Student: What is the target?

Tutor: It is NADH dehydrogenase [ubiquinone] 1 alpha subcomplex assembly factor 3 from Alphaproteobacteria, or possibly one domain of it.

Student: The binder is a nanobody, and both chains are numbered sequentially, without an antibody scheme.

Target: MELRELNQGGNKLIDSYDKNSFIISGERIEGIAIIFYNFSKKIILDSENEIKKNHLDELISAKPEIDIIIIGHVQGLEFKLTTYIIQLLKSKNIKTEKMITSSACRTYNLLVSENRKVACILFPDEL

Starting nanobody: QVQLVESGGGLVQAGGSLRLSCTASGRTSGILYMAWFRQAPGKEREFLATVFWSSGNTYYMDSVKGRFTISRDKGKNTVYLQMDSLKPEDTAVYYCTALDLSDGGTEYWGQGTQVTVSS

Predicted starting complex, target first:
């Protein structure tokens, strides 16, 4: 799937994706991606499929402060946010909005075009 | 197709309040969020506030936090913008938007409603 890119002042955008990877401003990430502003990284979850604080360190410390995380997931895939992570995000006034990955990609790019303080965590269709 | 109709604009004195409404009609089952933007003369449109339809979570531009409140009534497919402590700088055309995920994701815009804040 290819998405039309709009350059938004050096912020990274999702150019395209396939079943197991994303092209983020010309750079391929195979697997789970975290993207915000000019930052991107791949993360690897443990056998519990748990998102941990160290996966979110850069996002939580971002300036300007992130207020929304778009989480793109595969229907039926279970991932876990522990009570600790949920409370940490609340203490930073960071909220999450979950949707399927194709919708997350489009929504993220749109919110970036609106100069929003947005991050995303993208699960590909296949790991 | 989603149609958006704004109402509630008008003339108000500085320090006053207005409440804008926007009602969505048509095929509204795929709406992910609704939002308000404004455009002052000679300026680019700017985001003000968003409410995600399912979660009810709200998000604000820093400059309007504490003065503007977005809310929704899902039963009426209506989003509101309560604007308090209005300043002349808030004078603009206010637009309602909706992001609809049906058919690959389309952003719909209303016609706009004028808000004028006099000193």
């Amino acid at each position: 799937m290819e998405l039309r890119e709009l350059n938004q002042g050096g912020n990274k955008l999702i150019d395209s994706y396939d079943k197991n990877s994303f092209i983020i401003s010309g750079e391929r990430i195979e697997g789970i991606a975290i993207i915000f502003y000019n930052f991107s990284k791949k993360i690897i979850l443990d056998s519990e499929n748990e998102i941990k604080k160290n996966h979110l360190d850069e996002l939580i410390s971002a300036k300007p402060e992130i207020d929304i995380i778009i989480i793109g997931h595969v229907q039926g895939l279970e991932f876990k946010l522990t009570t600790y992570i949920i409370q940490l995000l609340k203490s930073k006034n960071i909220k999450t909005e979950k949707m399927i990955t194709s919708s997350a990609c489009r929504t993220y790019n749109l919110l970036v075009s609106e100069n929003r303080k947005v991050a995303c965590i993208l699960f590909p269709d296949e790991l | 197709q989603v149609q958006l109709v704004e109402s509630g604009g008008g003339l108000v004195q500085a320090g006053g309040s207005l409440r804008l409404s926007c009602t969505a009609s048509g095929r509204t089952s795929g709406i992910l969020y609704m939002a308000w933007f404004r455009q002052a003369p000679g300026k680019e449109r700017e985001f003000l506030a968003t409410v995600f339809w399912s979660s009810g979570n709200t998000y604000y531009m820093d400059s309007v936090k504490g003065r503007f409140t977005i809310s929704r009534d899902k039963g009426k497919n209506t989003v509101y913008l309560q604007m308090d402590s209005l300043k002349p700088e808030d004078t603009a055309v206010y637009y309602c938007t909706a992001l609809d995920l049906s058919d690959g994701g389309t952003e719909y815009w209303g016609q706009g409603t004028q808000v004028t804040v006099s000193s």

Where is the site?

Tutor: It spans a helical face of the target (S103, R106, T107, L110, L111, E114), strand residues (I68, I70, K95, T96, E97, M99) and loop residues (D67, R116, K117). All structures and outcomes here are computed, and no experiment backs them.

Student: Round one makes two substitutions in the nanobody. T50→E replaces a CDR2 hydrogen bond to the target's R116, and E107→L replaces a CDR3 residue lying against L110, near the like-charged E114. What happens?

Tutor: The pair is predicted to bind far worse than the start. No reliable pose emerges, so neither substitution can be singled out.

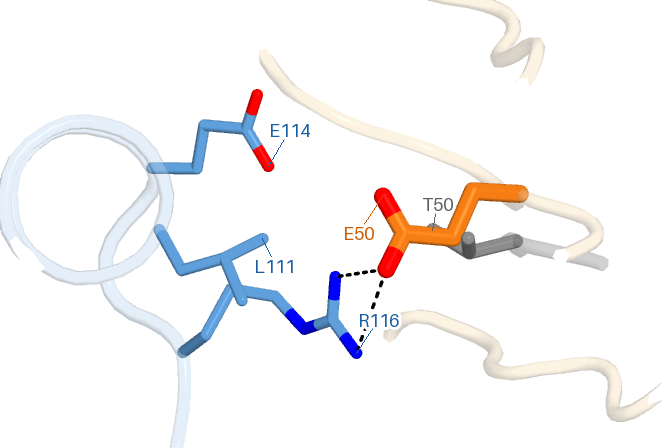
T50→E beside the target's L111, E114 and R116, with the old side chain gray, the new one orange and target residues blue. Each close-up shows one of several predicted models, with close polar atoms joined by dashes; the text goes by what most predictions agree on, which may be fewer bonds.

Student: Round two combines Y33→S in CDR1 with Y59→G in CDR2. Y33 touches the target's L111, while Y59 rests on D67, I68, K95 and E97 and hydrogen-bonds to E97.

Tutor: Predicted binding is again much worse, with no dependable placement. Removing both aromatic rings probably sacrifices too much packing.

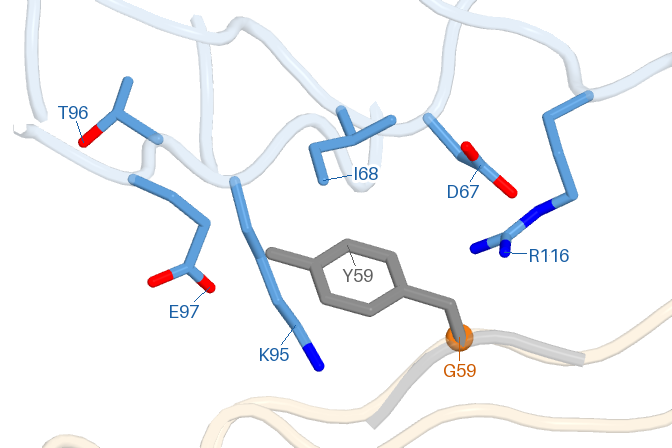
Y59→G laid onto the earlier pose, near the target's D67, I68, K95 and E97.

Student: Round three tries W53→L in CDR2 and S102→G in CDR3. Neither old residue steadily touches the target.

Tutor: This is predicted to bind better and becomes the best design so far. The new residues make no steady contact either, so the contacts don't explain the gain.

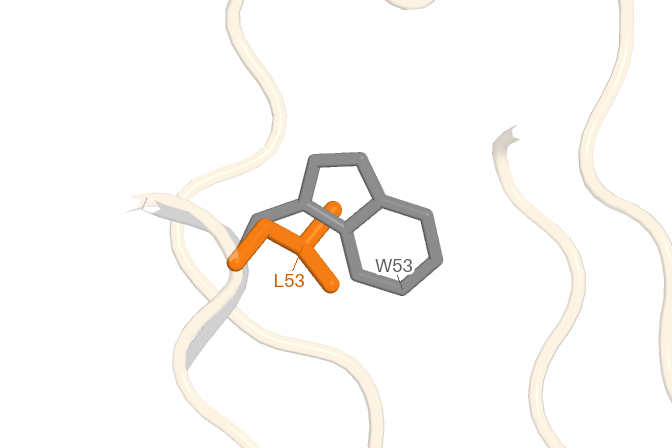
W53→L, with no target residue close enough to be drawn.

Student: With those kept, round four adds F52→Y in CDR2 and L101→N in CDR3. F52 lies against the target's I68 and E97, and L101 against S103.

Tutor: The variant is predicted to bind far worse, and its pose is uncertain. Both substitutions add polarity to packing residues, and either could be responsible.

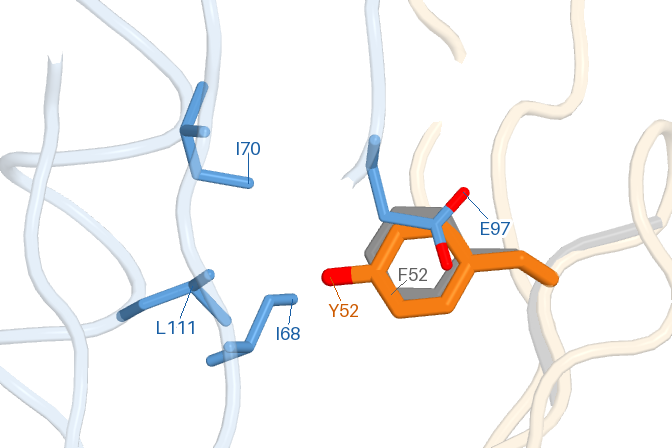
F52→Y laid onto the earlier pose, near the target's I68, I70, E97 and L111.

Student: Round five pairs Y59→K, at the tyrosine bonded to E97, with L99→Y in CDR3, where leucine touches the target's T107 and L110.

Tutor: Binding is expected to be much worse. With no trustworthy pose, the lost ring at 59 and the added bulk at 99 both remain suspects.

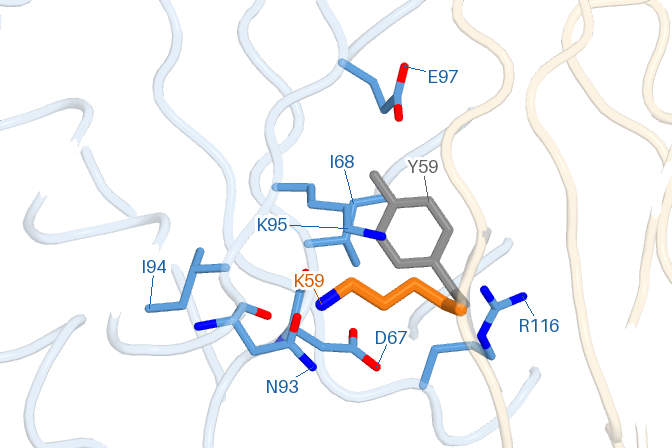
Y59→K laid onto the earlier pose, near the target's D67, I68, K95 and E97.

Student: Round six is Y59→R alone. The tyrosine's contacts include the acidic D67 and E97, as well as I68 and K95.

Tutor: It is predicted to bind far worse, with no convincing pose. Here position 59 is isolated. Since the glycine and lysine variants also fare poorly, the site likely needs tyrosine's flat ring and hydroxyl more than a positive charge.

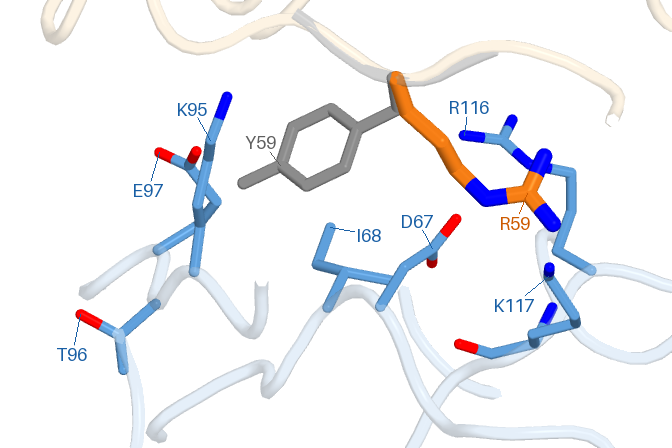
Y59→R laid onto the earlier pose, near the target's D67, I68, K95 and E97.

Student: Round seven makes F52→W, enlarging the ring that meets the target's I68 and E97.

Tutor: Predicted binding becomes much worse. Tryptophan keeps those contacts and reaches I70 and M99, but the nanobody's L99 leaves T107, its G104 loses a backbone hydrogen bond to R106, and its K65 approaches the like-charged K117. Anything larger than phenylalanine may unsettle the rest of the interface.

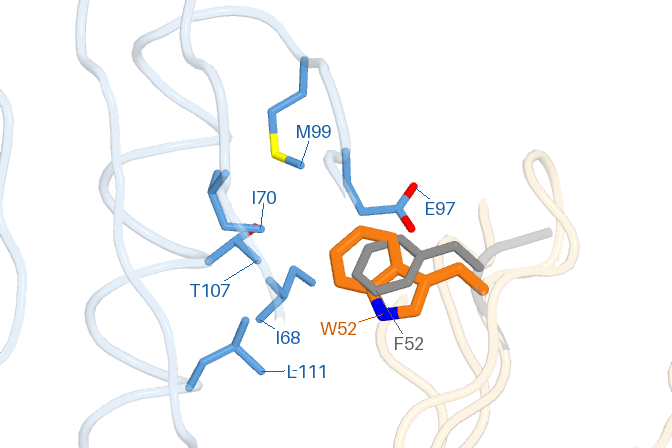
F52→W among the target's I68, I70, E97 and M99.

Student: Round eight revisits F52→Y, beside I68 and E97, together with N57→D in CDR2. N57 touches the target's K95 and hydrogen-bonds to E97.

Tutor: This too is predicted to bind far worse, without a credible pose. Aspartate cannot donate asparagine's hydrogen bond and might repel E97, though the tyrosine could also be at fault.

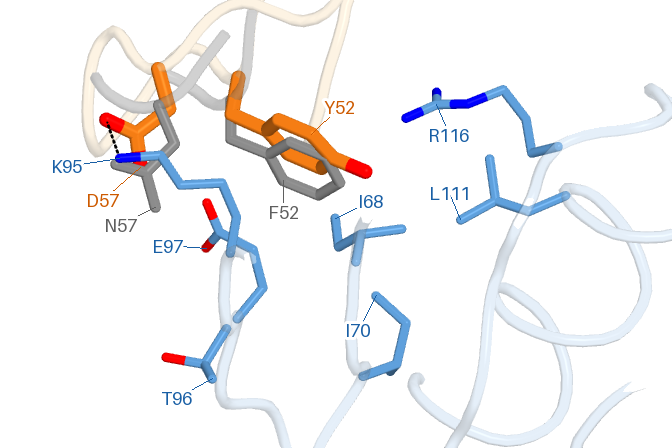
F52→Y and N57→D near the target's I68, K95, T96 and E97.

Student: Round nine tests N57→K alone, at that same contact with K95 and E97.

Tutor: The prediction is for much worse binding, and no pose is well supported. Between oppositely charged target residues, a short neutral amide probably fits more easily than either charge.

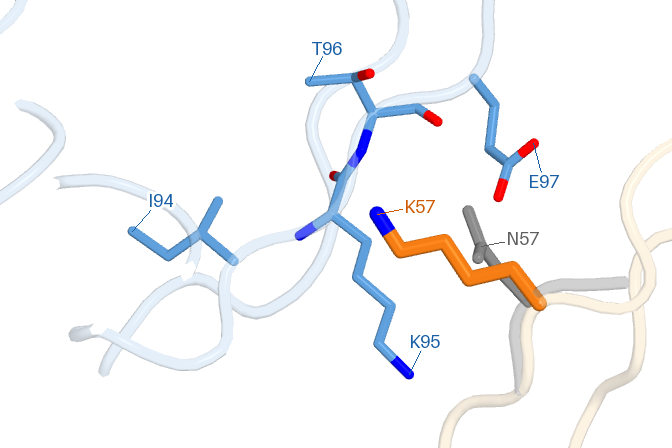
N57→K laid onto the earlier pose, near the target's K95, T96 and E97.

Student: Round ten is T50→Y, replacing the threonine that hydrogen-bonds to R116.

Tutor: It is predicted to bind far worse. Tyrosine lies against I68, L111 and R116, but the hydrogen bond goes. The nanobody's Y33 also loses L111, and G104 loses its bond to R106. There may be room only for a small residue, which would fit the glutamate result too.

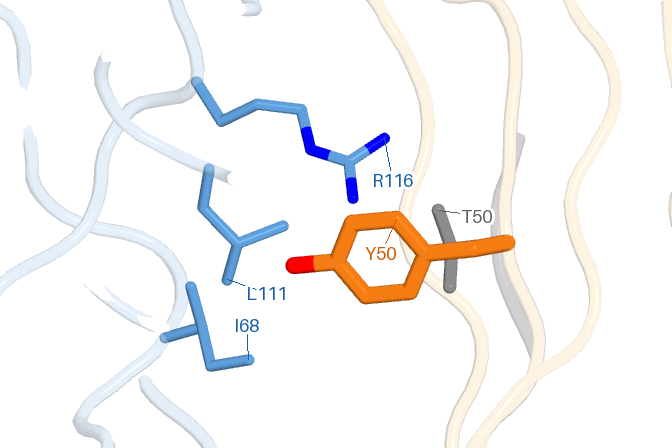
T50→Y beside the target's I68, L111 and R116.

Student: Round eleven combines S54→E in CDR2 with E107→R. S54 has no steady contact, and E107 touches the target's L110 near E114.

Tutor: The pair is predicted to bind better and is now the best design so far. R107 keeps L110 and forms a salt bridge with E114, while E54 makes no steady contact. The nanobody's N57 gains a hydrogen bond to the T96 backbone, though G104 loses its bond to R106. Turning repulsion into attraction is a plausible cause, but the substitutions aren't separated.

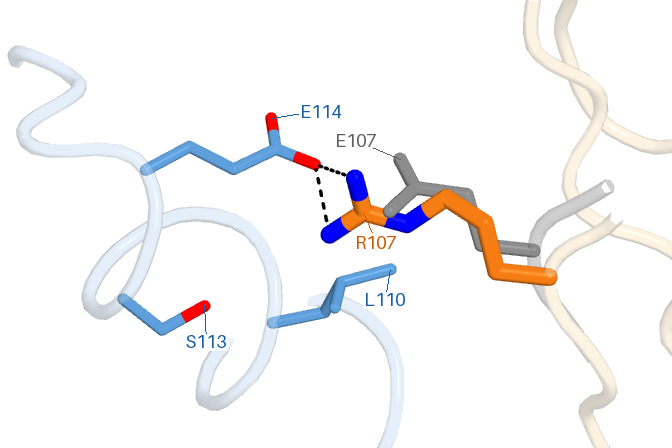
E107→R beside the target's L110, S113 and E114.

Student: Round twelve makes R107→Y, at the arginine now touching L110 and paired with E114.

Tutor: It is predicted to bind about as well, so arginine stays. Tyrosine keeps L110 and hydrogen-bonds to E114. The nanobody's G104 and G105 gain backbone bonds to R106, while N57 loses its bond to T96. Apparently a neutral partner for E114 can serve as well as a salt bridge.

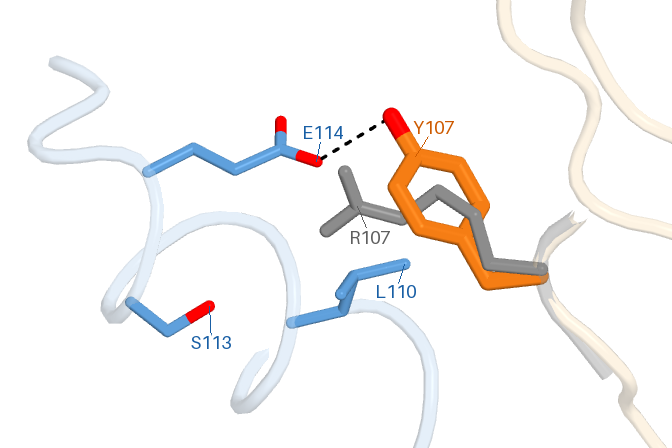
R107→Y beside the target's L110, S113 and E114.

Student: Round thirteen is G105→F in CDR3, where glycine only grazes the target's R106.

Tutor: Better binding is predicted, making this the best design so far. The ring settles against R106, T107 and L110, although the nanobody's L32 loses T107. It likely covers helix surface that glycine leaves bare.

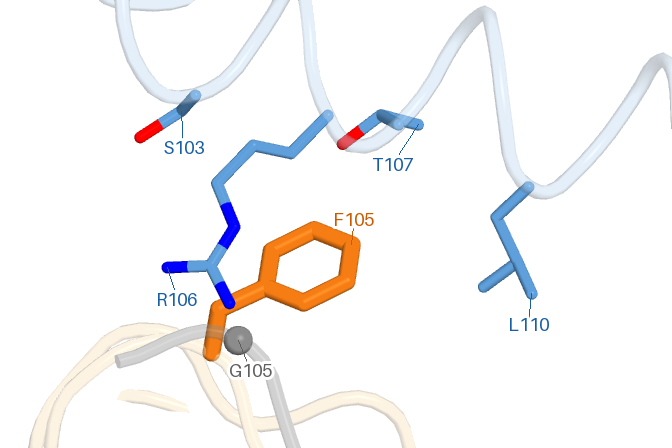
G105→F beside the target's S103, R106, T107 and L110.

Student: Round fourteen tries F105→W, at the ring resting on R106, T107 and L110.

Tutor: Predicted binding is essentially unchanged, and phenylalanine stays. Tryptophan keeps those contacts, reaches S103 and hydrogen-bonds to T107, which the nanobody's L99 touches again. Perhaps the smaller ring already covers the useful surface.

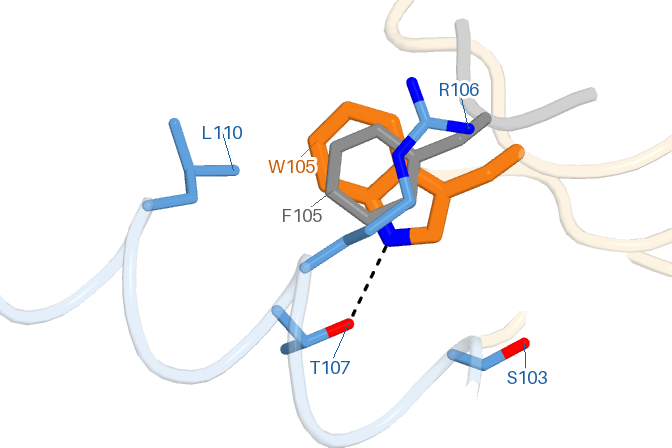
F105→W beside the target's S103, R106, T107 and L110.

Student: Round fifteen pairs L32→F in CDR1 with L101→Q. L32 touches the target's M99, and L101 just brushes S103.

Tutor: This one is predicted to bind worse. F32 still meets M99, Q101 hydrogen-bonds to S103, and N57 packs against E97. However, T50 loses its bond to R116 and F105 leaves L110. Those losses may outweigh the gains, though which substitution causes them is unclear.

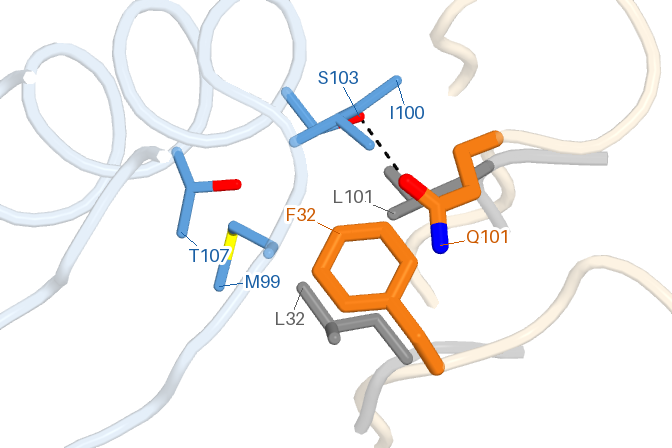
L32→F and L101→Q near the target's M99, I100, S103 and T107.

Student: Round sixteen makes L101→T and F105→E. L101 skims the target's S103, and F105 covers R106, T107 and L110.

Tutor: Far worse binding is predicted. T101 still only skims S103, and E105 touches R106 alone, without a salt bridge. Losing the ring's packing is the likelier cause, although threonine may contribute.

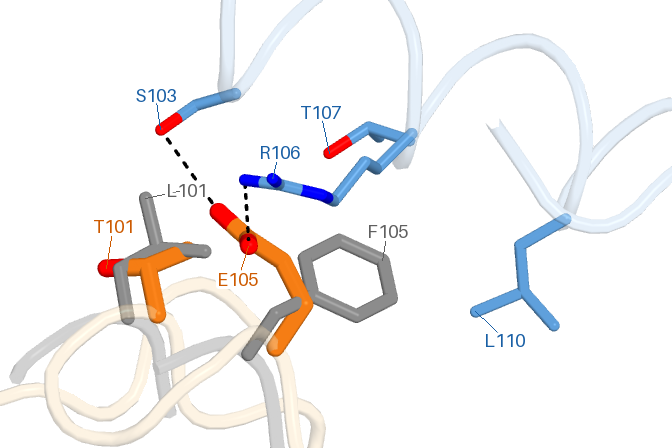
F105→E and L101→T near the target's S103, R106, T107 and L110.

Student: Which design is best overall?

Tutor: The one from round thirteen, carrying W53→L, S54→E, S102→G, G105→F and E107→R. It is predicted to bind far better than the start, with a confidently modelled interface.

Final nanobody: QVQLVESGGGLVQAGGSLRLSCTASGRTSGILYMAWFRQAPGKEREFLATVFLESGNTYYMDSVKGRFTISRDKGKNTVYLQMDSLKPEDTAVYYCTALDLGDGFTRYWGQGTQVTVSS

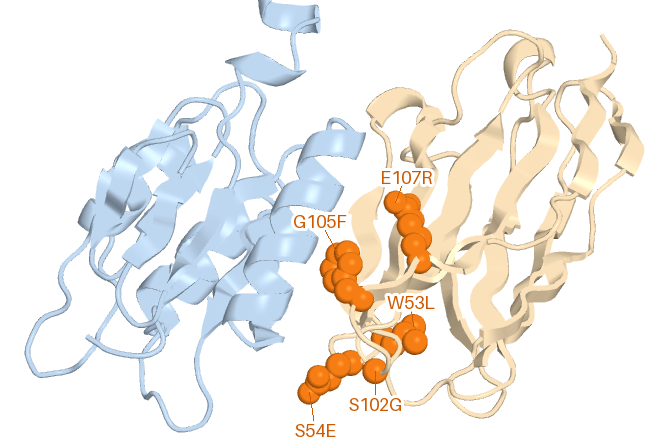
The whole final complex, with the target pale blue, the nanobody pale orange and side chains that differ from the start as orange spheres.

Student: So what does this target want from a binder?

Tutor: The predictions favor keeping the CDR2 core: a small polar T50 for the target's R116, F52 against I68 and E97, a neutral N57 between K95 and E97, and Y59 packing there while bonding to E97. The nanobody's S55 and T58 backbone add hydrogen bonds to that strand, L32 meets M99, and framework F37, F47 and D62 meet E114, R116 and K117, respectively.

On the target's helix, the predictions favor an aromatic ring at nanobody position 105, over R106, T107 and L110, and arginine or tyrosine at 107 to partner E114. They disfavor extra bulk at 50 or 52, charge at 57 or 59, and probably acids at 105 or 107. Extra contacts at one position are a poor trade when they disturb the interface elsewhere.